# Editing an antibody Fv against a gamma-glutamylcyclotransferase AIG2-like protein

The target is a bacterial gamma-glutamylcyclotransferase AIG2-like domain-containing protein.

Target sequence: MYYFAYGSNLNQKQMKERCPDGKPLFTTVLPNYKLVFAGWSRQWRGGVASIKSLRGDRVRGAIYEVTESCLQRLDRYESGYSRLNVTVFGEDDEPIEAITYVKDGKLEDAAPSKDYLAVIQQGLRDWRLF

Starting Fv, with heavy (H:) and light (L:) chains each numbered sequentially: VH: QVQLQESGPGLVKPSETLSLTCTVSGFSVSDHAWHWVRQAPGKGLEWLGVILKKLSTKYNTPFTSRLTISVDTSKNQFSLKLSSVTAADTAVYYCAYLASSDDQHWGQGTLVTVSS VL: EIVLTQSPDFQSVTPKEKVTITCRASQSVYSILHWYQQKPDQSPKLLIKHASTLLSGIPSRFSGSGSGTDFTLTINSLEAEDAATYYCQQRQSWPVTFGQGTKLEIK

Computed backbone of the complex, before any changes:
């Protein structure tokens, strides 16, 4: 099964720790959504990454191949998020059915902490997403 | 510049296997997704299938039991085999690179006639 | 599987007139809908990607609109060279599907 990461789980070291059996595959795009930072995380002391619908916009991210066991482990790390089934698109515009996480509830925009951004920025470098 | 060229027999007997090859230049065949599309005379376009990177395949539902798409990296080619053909399989067959960028590439098409 | 139904199947048109071709999807394809032109004895040519984005080198008389299930290709001032068959295609989900085609002829 496929997992679409767009936030801190882009960081492959973090993802390996959370989901040892997860296999990083390739970059993808989720159309008609935008990346937001919202809510509050006690762990990160700031807003956290989520997505919300926005026609014509897109979210860049990456696909991991994961087991259901691995996804159940991610559920515990993604407290306050719910699974969402999405279609993401690869480099040759191939559609891929994947699971992603969306922050629960109605969220106000909130700035992410420097530590949280650093994890995401390393993830972007890991995938050459700049 | 990327070019795709279909090759194979133009006539195939009923119940036999239709076999076509697409020769790719300009790209490495292992780096991209490659499609087959056909068009029966006077009819519309019919998507047959794709071979994705890492050799995963997707086939159109009517063809799942008869169609095989494969890659030969040493010749920079990808191929189609369609088993147990009938007259309904008579068509022009296209190989294609179908990215939605300005960078789509289609072969010229090759007519395959299924006839006794 | 997502079925695409085009209308009309065939249209005979006078040069310089406006032509409208529709494509209806059996379920939402969002904006992942493309338009192709095919002239006799030629491979299909992509005109419009993602419902409304015109490809480089395609004349500005071509335009596309719509989202979800209802899409339209428009040719604002038909030229004789536009006599061709037009197909919509969705790539939202496997299998890839095409509409049945719309053939335009010049009167």
């Amino acid at each position: 099964m496929y997992y679409f990461a767009y936030g801190s789980n882009l960081n492959q070291k973090q993802m390996k720790e959370r989901c040892p059996d997860g296999k990083p595959l390739f970059t993808t795009v989720l159309p008609n959504y935008k990346l937001v930072f919202a809510g509050w995380s006690r762990q990160w002391r700031g807003g956290v990454a989520s997505i919300k619908s926005l026609r014509g916009d897109r979210v860049r991210g990456a696909i991991y191949e994961v087991t259901e066991s691995c996804l159940q482990r991610l559920d515990r790390y993604e407290s306050g998020y719910s699974r969402l089934n999405v279609t993401v698109f690869g480099e040759d515009d191939e559609p891929i059915e994947a699971i992603t996480y969306v922050k629960d509830g109605k969220l106000e925009d909130a700035a992410p902490s420097k530590d949280y951004l650093a994890v995401i920025q390393q993830g972007l470098r890991d995938w050459r997403l700049f | 510049q990327v070019q795709l060229q279909e090759s194979g027999p133009g006539l195939v007997k009923p119940s036999e296997t239709l076999s076509l090859t697409c020769t790719v230049s300009g790209f490495s065949v292992s780096d991209h997704a490659w499609h087959w599309v056909r068009q029966a005379p006077g009819k519309g376009l019919e998507w047959l299938g794709v071979i994705l990177k890492k050799l995963s395949t997707k086939y159109n539902t009517p063809f799942t039991s008869r169609l095989t798409i494969s890659v030969d990296t040493s010749k920079n080619q990808f191929s189609l085999k369609l088993s147990s053909v009938t007259a309904a399989d008579t068509a022009v067959y296209y190989c294609a690179y179908l990215a939605s960028s300005d960078d789509q590439h289609w072969g010229q098409g090759t007519l395959v006639t299924v006839s006794s | 599987e997502i079925v695409l139904t085009q209308s009309p199947d065939f249209q005979s048109v006078t040069p310089k007139e406006k032509v409208t071709i529709t494509c209806r999807a059996s379920q939402s394809v969002y904006s992942i809908l493309h338009w192709y032109q095919q002239k006799p004895d030629q491979s299909p040519k992509l005109l419009i990607k993602h419902a409304s984005t015109l490809l480089s080198g395609i004349p500005s008389r071509f335009s596309g609109s719509g989202s979800g299930t209802d899409f339209t290709l428009t040719i604002n001032s038909l030229e004789a060279e536009d006599a061709a068959t037009y197909y919509c295609q969705q790539r939202q989900s496997w299998p890839v599907t095409f509409g049945q085609g719309t053939k335009l002829e010049i009167k």

Every structure and outcome here comes from structure prediction, and none has been measured in an experiment.

## L:Q92S

The first mutant, L:Q92S, is predicted to diminish binding sharply. In the starting Fv, L:Gln92 in CDR-L3 lies against target Thr87 and hydrogen-bonds to it. With serine there, the complex cannot be modelled reliably. Serine is also polar, but it may be too short to reach the threonine. The starting Fv remains the parent sequence.

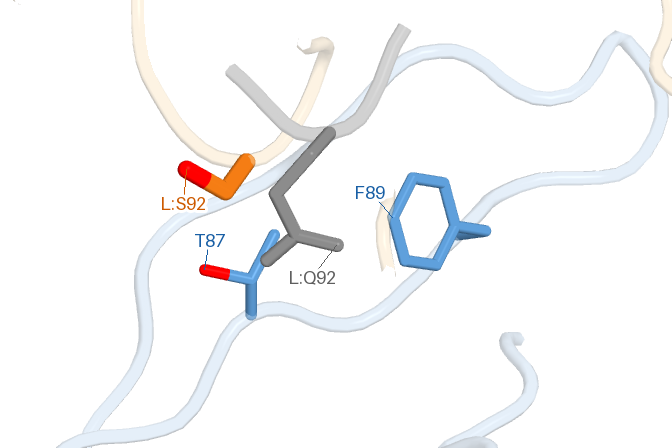
L:Q92S near target Thr87 and Phe89, with the old side chain in gray, the new one in orange and target residues in blue. Here and below, any dashes link polar atoms that lie close in one sampled model; a bond that most other predictions lack is treated as absent in the text.

## L:S31I

Predicted affinity decreases steeply with L:S31I. L:Ser31 in CDR-L1 only grazes target Asn32, yet isoleucine leaves the Fv without a dependable placement on the target. A branched hydrocarbon probably fits badly beside this polar loop residue, adding bulk while offering no hydrogen bond. Serine stays.

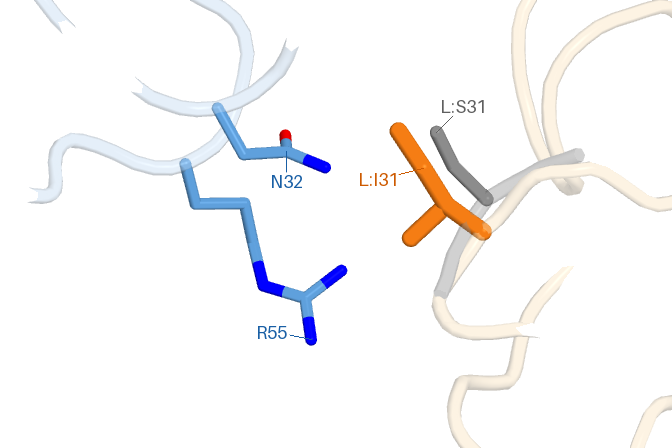
L:S31I with target Asn32 and Arg55.

## H:S100D

The H:S100D mutant is a far poorer predicted binder and is dropped. H:Ser100 in CDR-H3 hydrogen-bonds to target Asp93 through both its backbone and its hydroxyl. The mutant's structure is too uncertain to show contacts, but repulsion between the new carboxylate and target Asp93 is a likely cause.

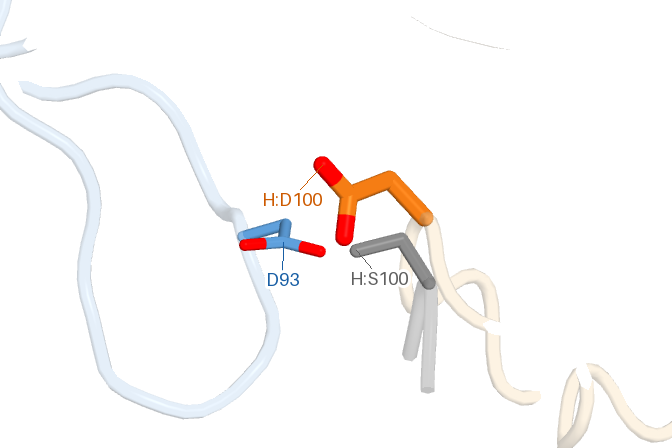
H:S100D beside target Asp93.

## L:R91L

L:R91L leaves predicted affinity about where it was. L:Arg91 in CDR-L3 donates a hydrogen bond to the backbone of target Asp92, whereas leucine rests against target Pro95. The nonpolar contact may compensate for the lost bond, or that bond may contribute little. The parent sequence keeps arginine.

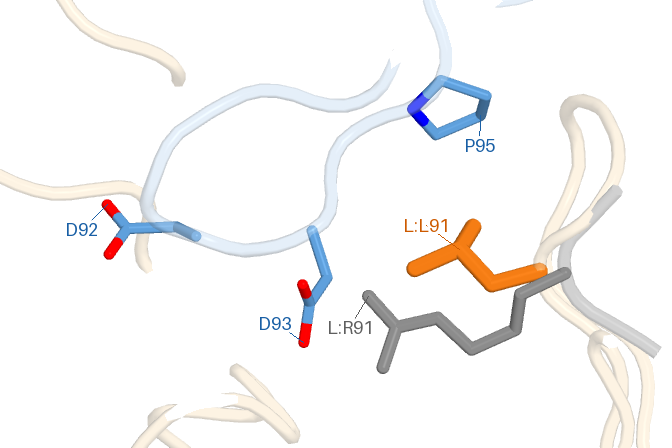
L:R91L among target Asp92, Asp93 and Pro95.

## L:W94F

L:W94F is predicted to diminish binding. L:Trp94 in CDR-L3 covers Glu94 and Pro95 on a target strand and hydrogen-bonds to the proline's backbone. Phenylalanine retains only the nonpolar contact with target Pro95. Its ring is smaller and has no NH donor, which suggests that aromatic character alone is insufficient here. Tryptophan is retained.

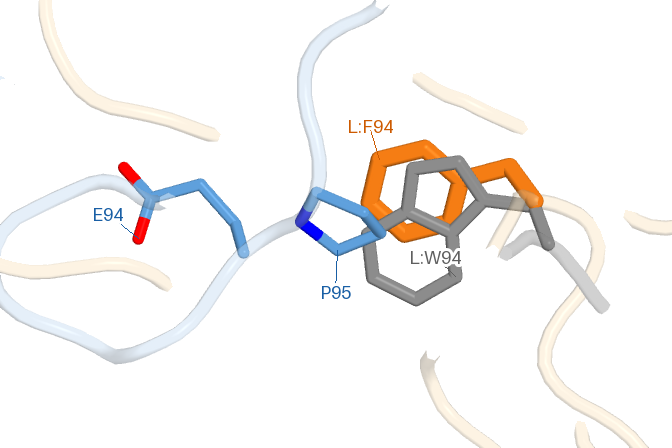
L:W94F against target Glu94 and Pro95.

## H:A33N

H:A33N is predicted to boost binding. H:Ala33 in CDR-H1 sits against target Asp92 and bonds to it through the main chain. Asparagine preserves both interactions and adds a hydrogen bond to target Glu94, its amide being a natural donor for a carboxylate.

CDR-H2 changes too. H:Leu52 leaves target Glu94, H:Lys54 bonds to the backbone of target Leu25, and H:Leu55 settles against target Tyr2 and Phe26. The gain may owe something to this rearrangement as well as to the new bond. This mutant becomes the parent sequence.

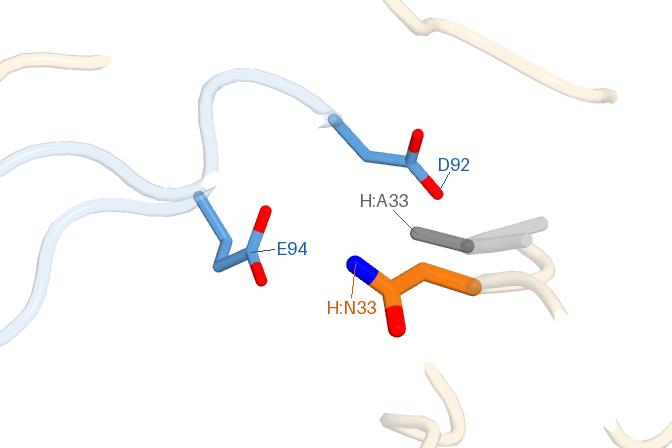
H:A33N with target Asp92 and Glu94.

## H:Y97R

With H:Y97R, predicted binding is essentially unchanged. H:Tyr97 in CDR-H3 leans on target Asp92 and hydrogen-bonds to it, while arginine forms a salt bridge with the same residue. Both suit a carboxylate, and the cost of stripping water from a charged group may cancel the extra attraction. Tyrosine stays.

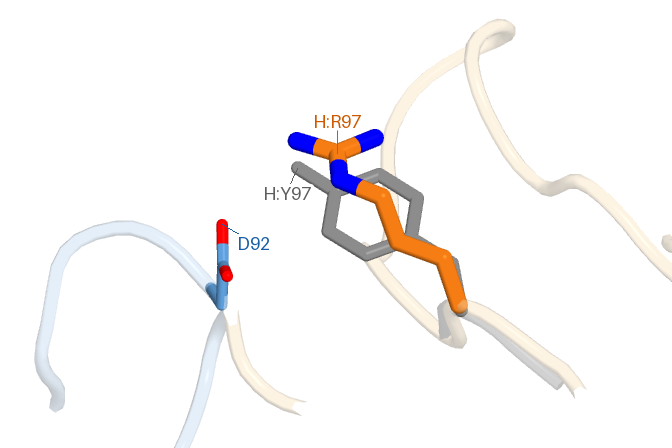
H:Y97R next to target Asp92.

## L:W94H

The L:W94H mutant is about as good a predicted binder as the parent sequence. Histidine loses tryptophan's bond to the backbone of target Pro95, but stays against that residue and hydrogen-bonds to target Glu94.

Nearby, H:Asn33 switches its side-chain bond from target Glu94 to Asp92 while still touching the glutamate, which gains a bond from H:His35. The bonds from H:Lys54 to target Leu25 and from L:Gln92 to target Thr87 disappear. Gains and losses seem to balance, suggesting that a smaller ring can serve if it can hydrogen-bond. The edit is not carried forward.

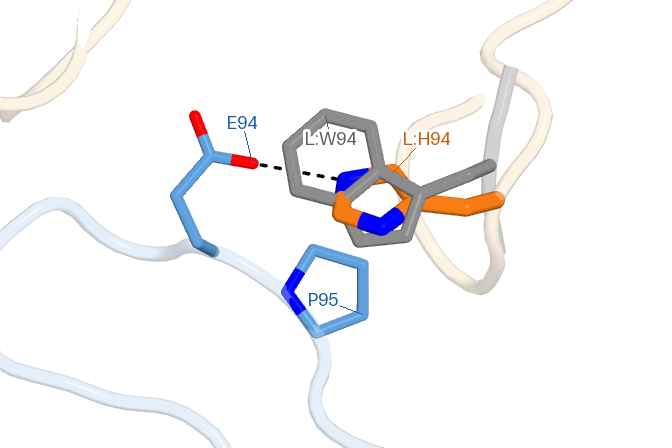
L:W94H alongside target Glu94 and Pro95.

## H:S100G

Predicted affinity holds steady with H:S100G. In the parent sequence, H:Ser100 contacts target Asp93 and hydrogen-bonds to it, whereas glycine only brushes it. The hydroxyl thus appears dispensable, and the earlier loss with aspartate more likely reflects added charge or bulk. Serine is kept.

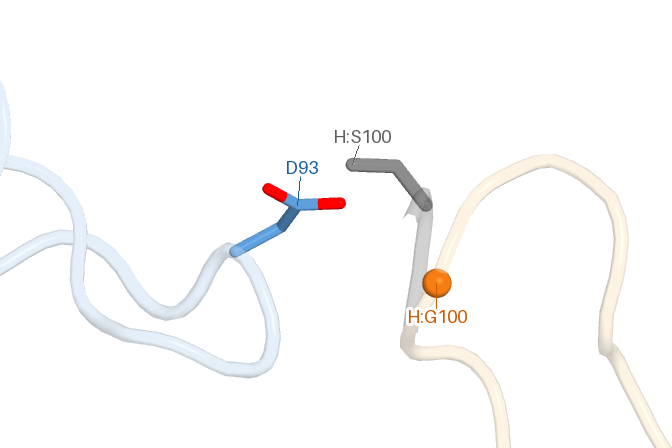
H:S100G near target Asp93.

## H:A99K

Predicted affinity increases with H:A99K. Both alanine and lysine at this CDR-H3 position lie against target Asp92, and neighbouring H:Ser100 loses its side-chain contacts with target Asp93. These contacts do not explain the gain. One possibility is that the positive charge complements the target's acidic run from Glu91 to Glu94. The edit joins H:A33N in the parent sequence.

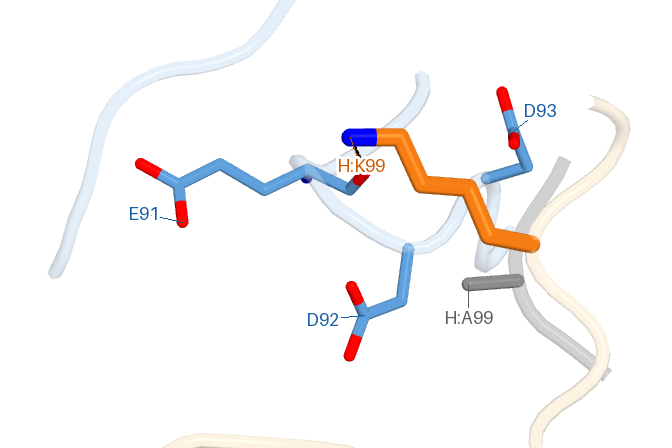
H:A99K with target Glu91, Asp92 and Asp93.

## H:L55G

H:L55G gives a poorer predicted binder. H:Leu55 in CDR-H2 nestles among target Tyr2, Phe26 and Ile96, while glycine makes no lasting contact. H:Lys54 also loses its bond to the backbone of target Leu25.

Contacts appear between H:His32 and target Asp92, H:Ser100 and target Asp93, and L:Ser31 and target Asn32, but apparently cannot make up for uncovering the hydrophobic patch. Leucine remains.

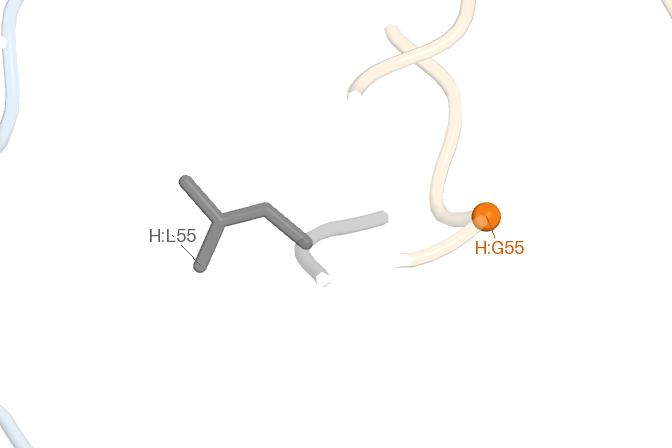
H:L55G, with the previous binder superimposed on the mutant's pose and no target residue near enough to draw.

## L:W94M

L:W94M is predicted to diminish binding greatly and is discarded. Tryptophan spans target Glu94 and Pro95, but the methionine mutant yields no trustworthy arrangement of the complex. Taken with phenylalanine and histidine, this suggests that the position needs both a rigid ring and a hydrogen-bond donor. Methionine offers neither.

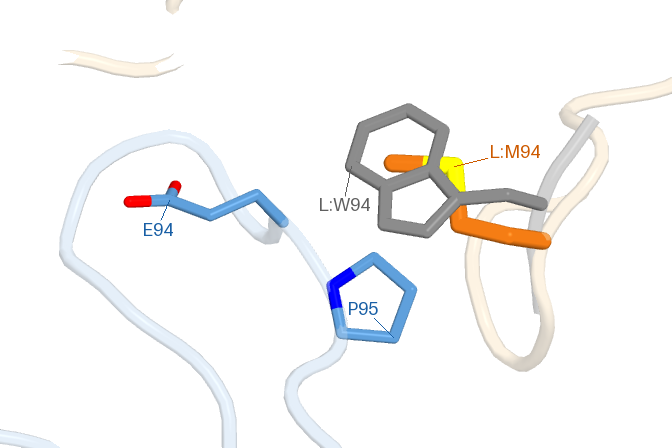
L:W94M beside target Glu94 and Pro95.

## H:K53R

H:K53R makes little difference to predicted affinity. H:Lys53 in CDR-H2 has no consistent partner in the parent sequence's complex, while arginine reaches target Phe26. Arginine often lies well against aromatic rings, but here the benefit may be offset by restraining a flexible side chain. Lysine stays.

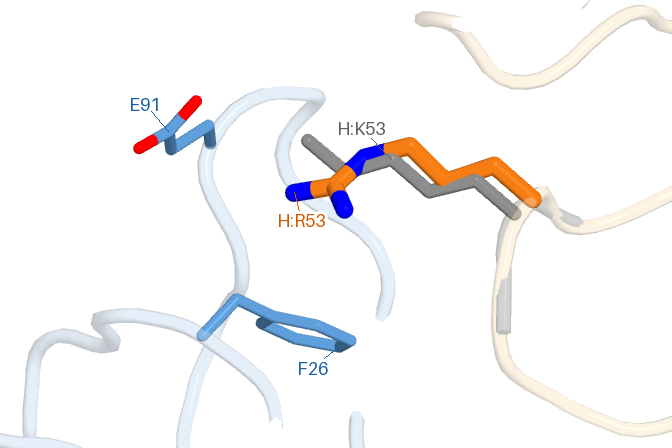
H:K53R with target Phe26 and Glu91.

## L:S31G

The L:S31G mutant roughly matches the parent sequence in predicted binding and is not adopted. Serine's glancing contact with target Asn32 vanishes with glycine. Since removing the side chain costs so little, isoleucine's penalty probably came from the nonpolar bulk it introduced.

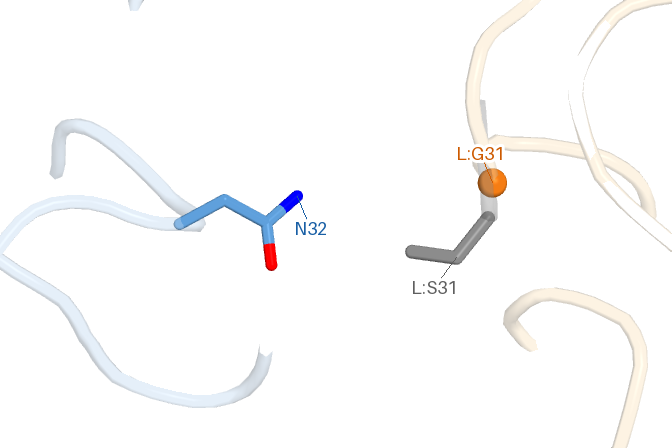
L:S31G near target Asn32.

## L:R91K

L:R91K is predicted neither to boost nor to diminish binding appreciably. Lysine gives up arginine's bond to the backbone of target Asp92 and only skims target Phe89, Asp92, Asp93 and Pro95. Leucine was tolerated too, so neither that bond nor the charge seems essential. The parent sequence is unchanged.

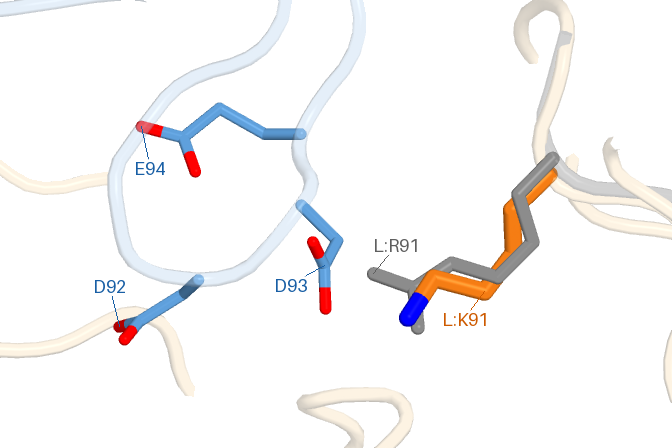
L:R91K among target Asp92, Asp93 and Glu94.

## L:I32L

Predicted affinity decreases sharply with L:I32L. L:Ile32 in CDR-L1 presses against target Phe89. Leucine keeps that contact and also reaches target Asp93, which gains hydrogen bonds from the side chains of H:Ser100 and L:His50. The H:Asn33 side chain gains a bond to target Asp92.

However, target Asp92 loses its bonds to H:His32 and the H:Asn33 backbone, and target Asp93 loses its bond to the H:Ser100 backbone. Moving the side chain's branch point may unseat the acidic loop from the heavy chain. Isoleucine is retained.

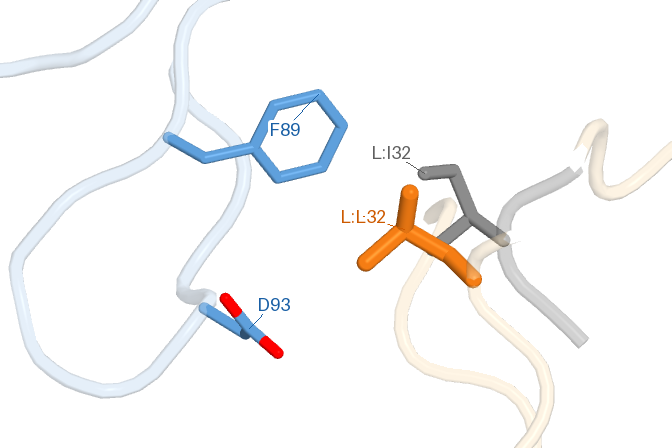
L:I32L against target Phe89 and Asp93.

## L:S31D

L:S31D gives a better predicted binder and is kept. Where serine made only faint contact with target Asn32, aspartate forms a hydrogen bond, plausibly because its carboxylate reaches further and accepts readily from an amide. The gain comes even though H:Lys54 and L:Arg91 lose their bonds to the backbones of target Leu25 and Asp92, respectively.

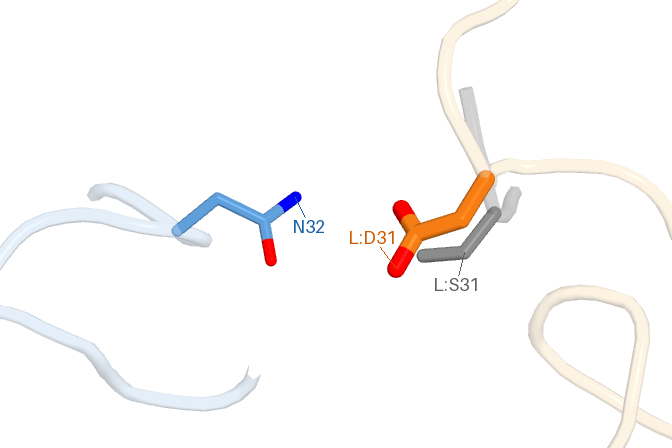
L:S31D beside target Asn32.

## H:A33N + H:A99K + L:S31D

The best design overall carries H:A33N + H:A99K + L:S31D. It is a far better predicted binder than the starting Fv, and its interface is modelled with confidence.

Final sequence: VH: QVQLQESGPGLVKPSETLSLTCTVSGFSVSDHNWHWVRQAPGKGLEWLGVILKKLSTKYNTPFTSRLTISVDTSKNQFSLKLSSVTAADTAVYYCAYLKSSDDQHWGQGTLVTVSS VL: EIVLTQSPDFQSVTPKEKVTITCRASQSVYDILHWYQQKPDQSPKLLIKHASTLLSGIPSRFSGSGSGTDFTLTINSLEAEDAATYYCQQRQSWPVTFGQGTKLEIK

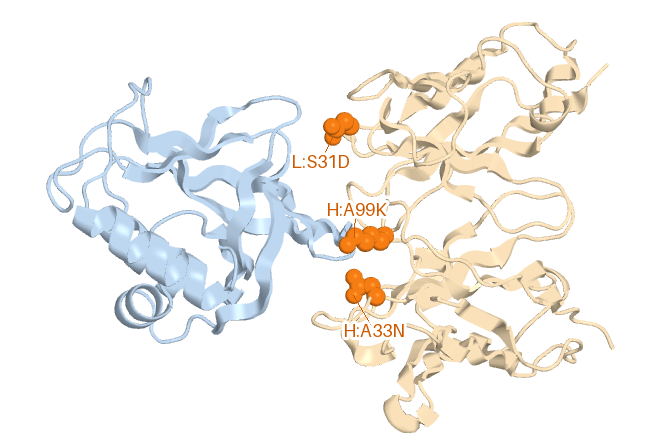
The whole final complex, with the target in pale blue, the binder in pale orange and the side chains that differ from the start as orange spheres.

## What this target wants from a binder

The predictions favor hydrogen-bond donors and well-placed positive charge around the target's acidic stretch from Glu91 to Glu94. In the final complex, H:His32, H:Tyr97 and the H:Asn33 backbone hold target Asp92, the H:Asn33 amide meets target Glu94, and the H:Ser100 backbone bonds to target Asp93. Target Glu91 forms a salt bridge with H:Lys53 and a backbone hydrogen bond with H:Lys99. Positive charge does not help everywhere, since arginine at H:97 brings no clear gain.

Around this polar centre, the predictions favor closely fitted nonpolar side chains: leucine at H:55 for target Tyr2, Phe26 and Ile96, and isoleucine at L:32 for target Phe89. Over target Glu94 and Pro95, L:94 does best with a ring that can hydrogen-bond, either tryptophan or histidine. Polar side chains with enough reach complete the site, with glutamine at L:92 for target Thr87 and aspartate at L:31 for target Asn32.

The predictions argue against aspartate at H:100, nonpolar bulk at L:31, truncating H:Leu55 or L:Gln92, and side chains without a donor at L:94. At L:32, even the conservative change to leucine is best avoided.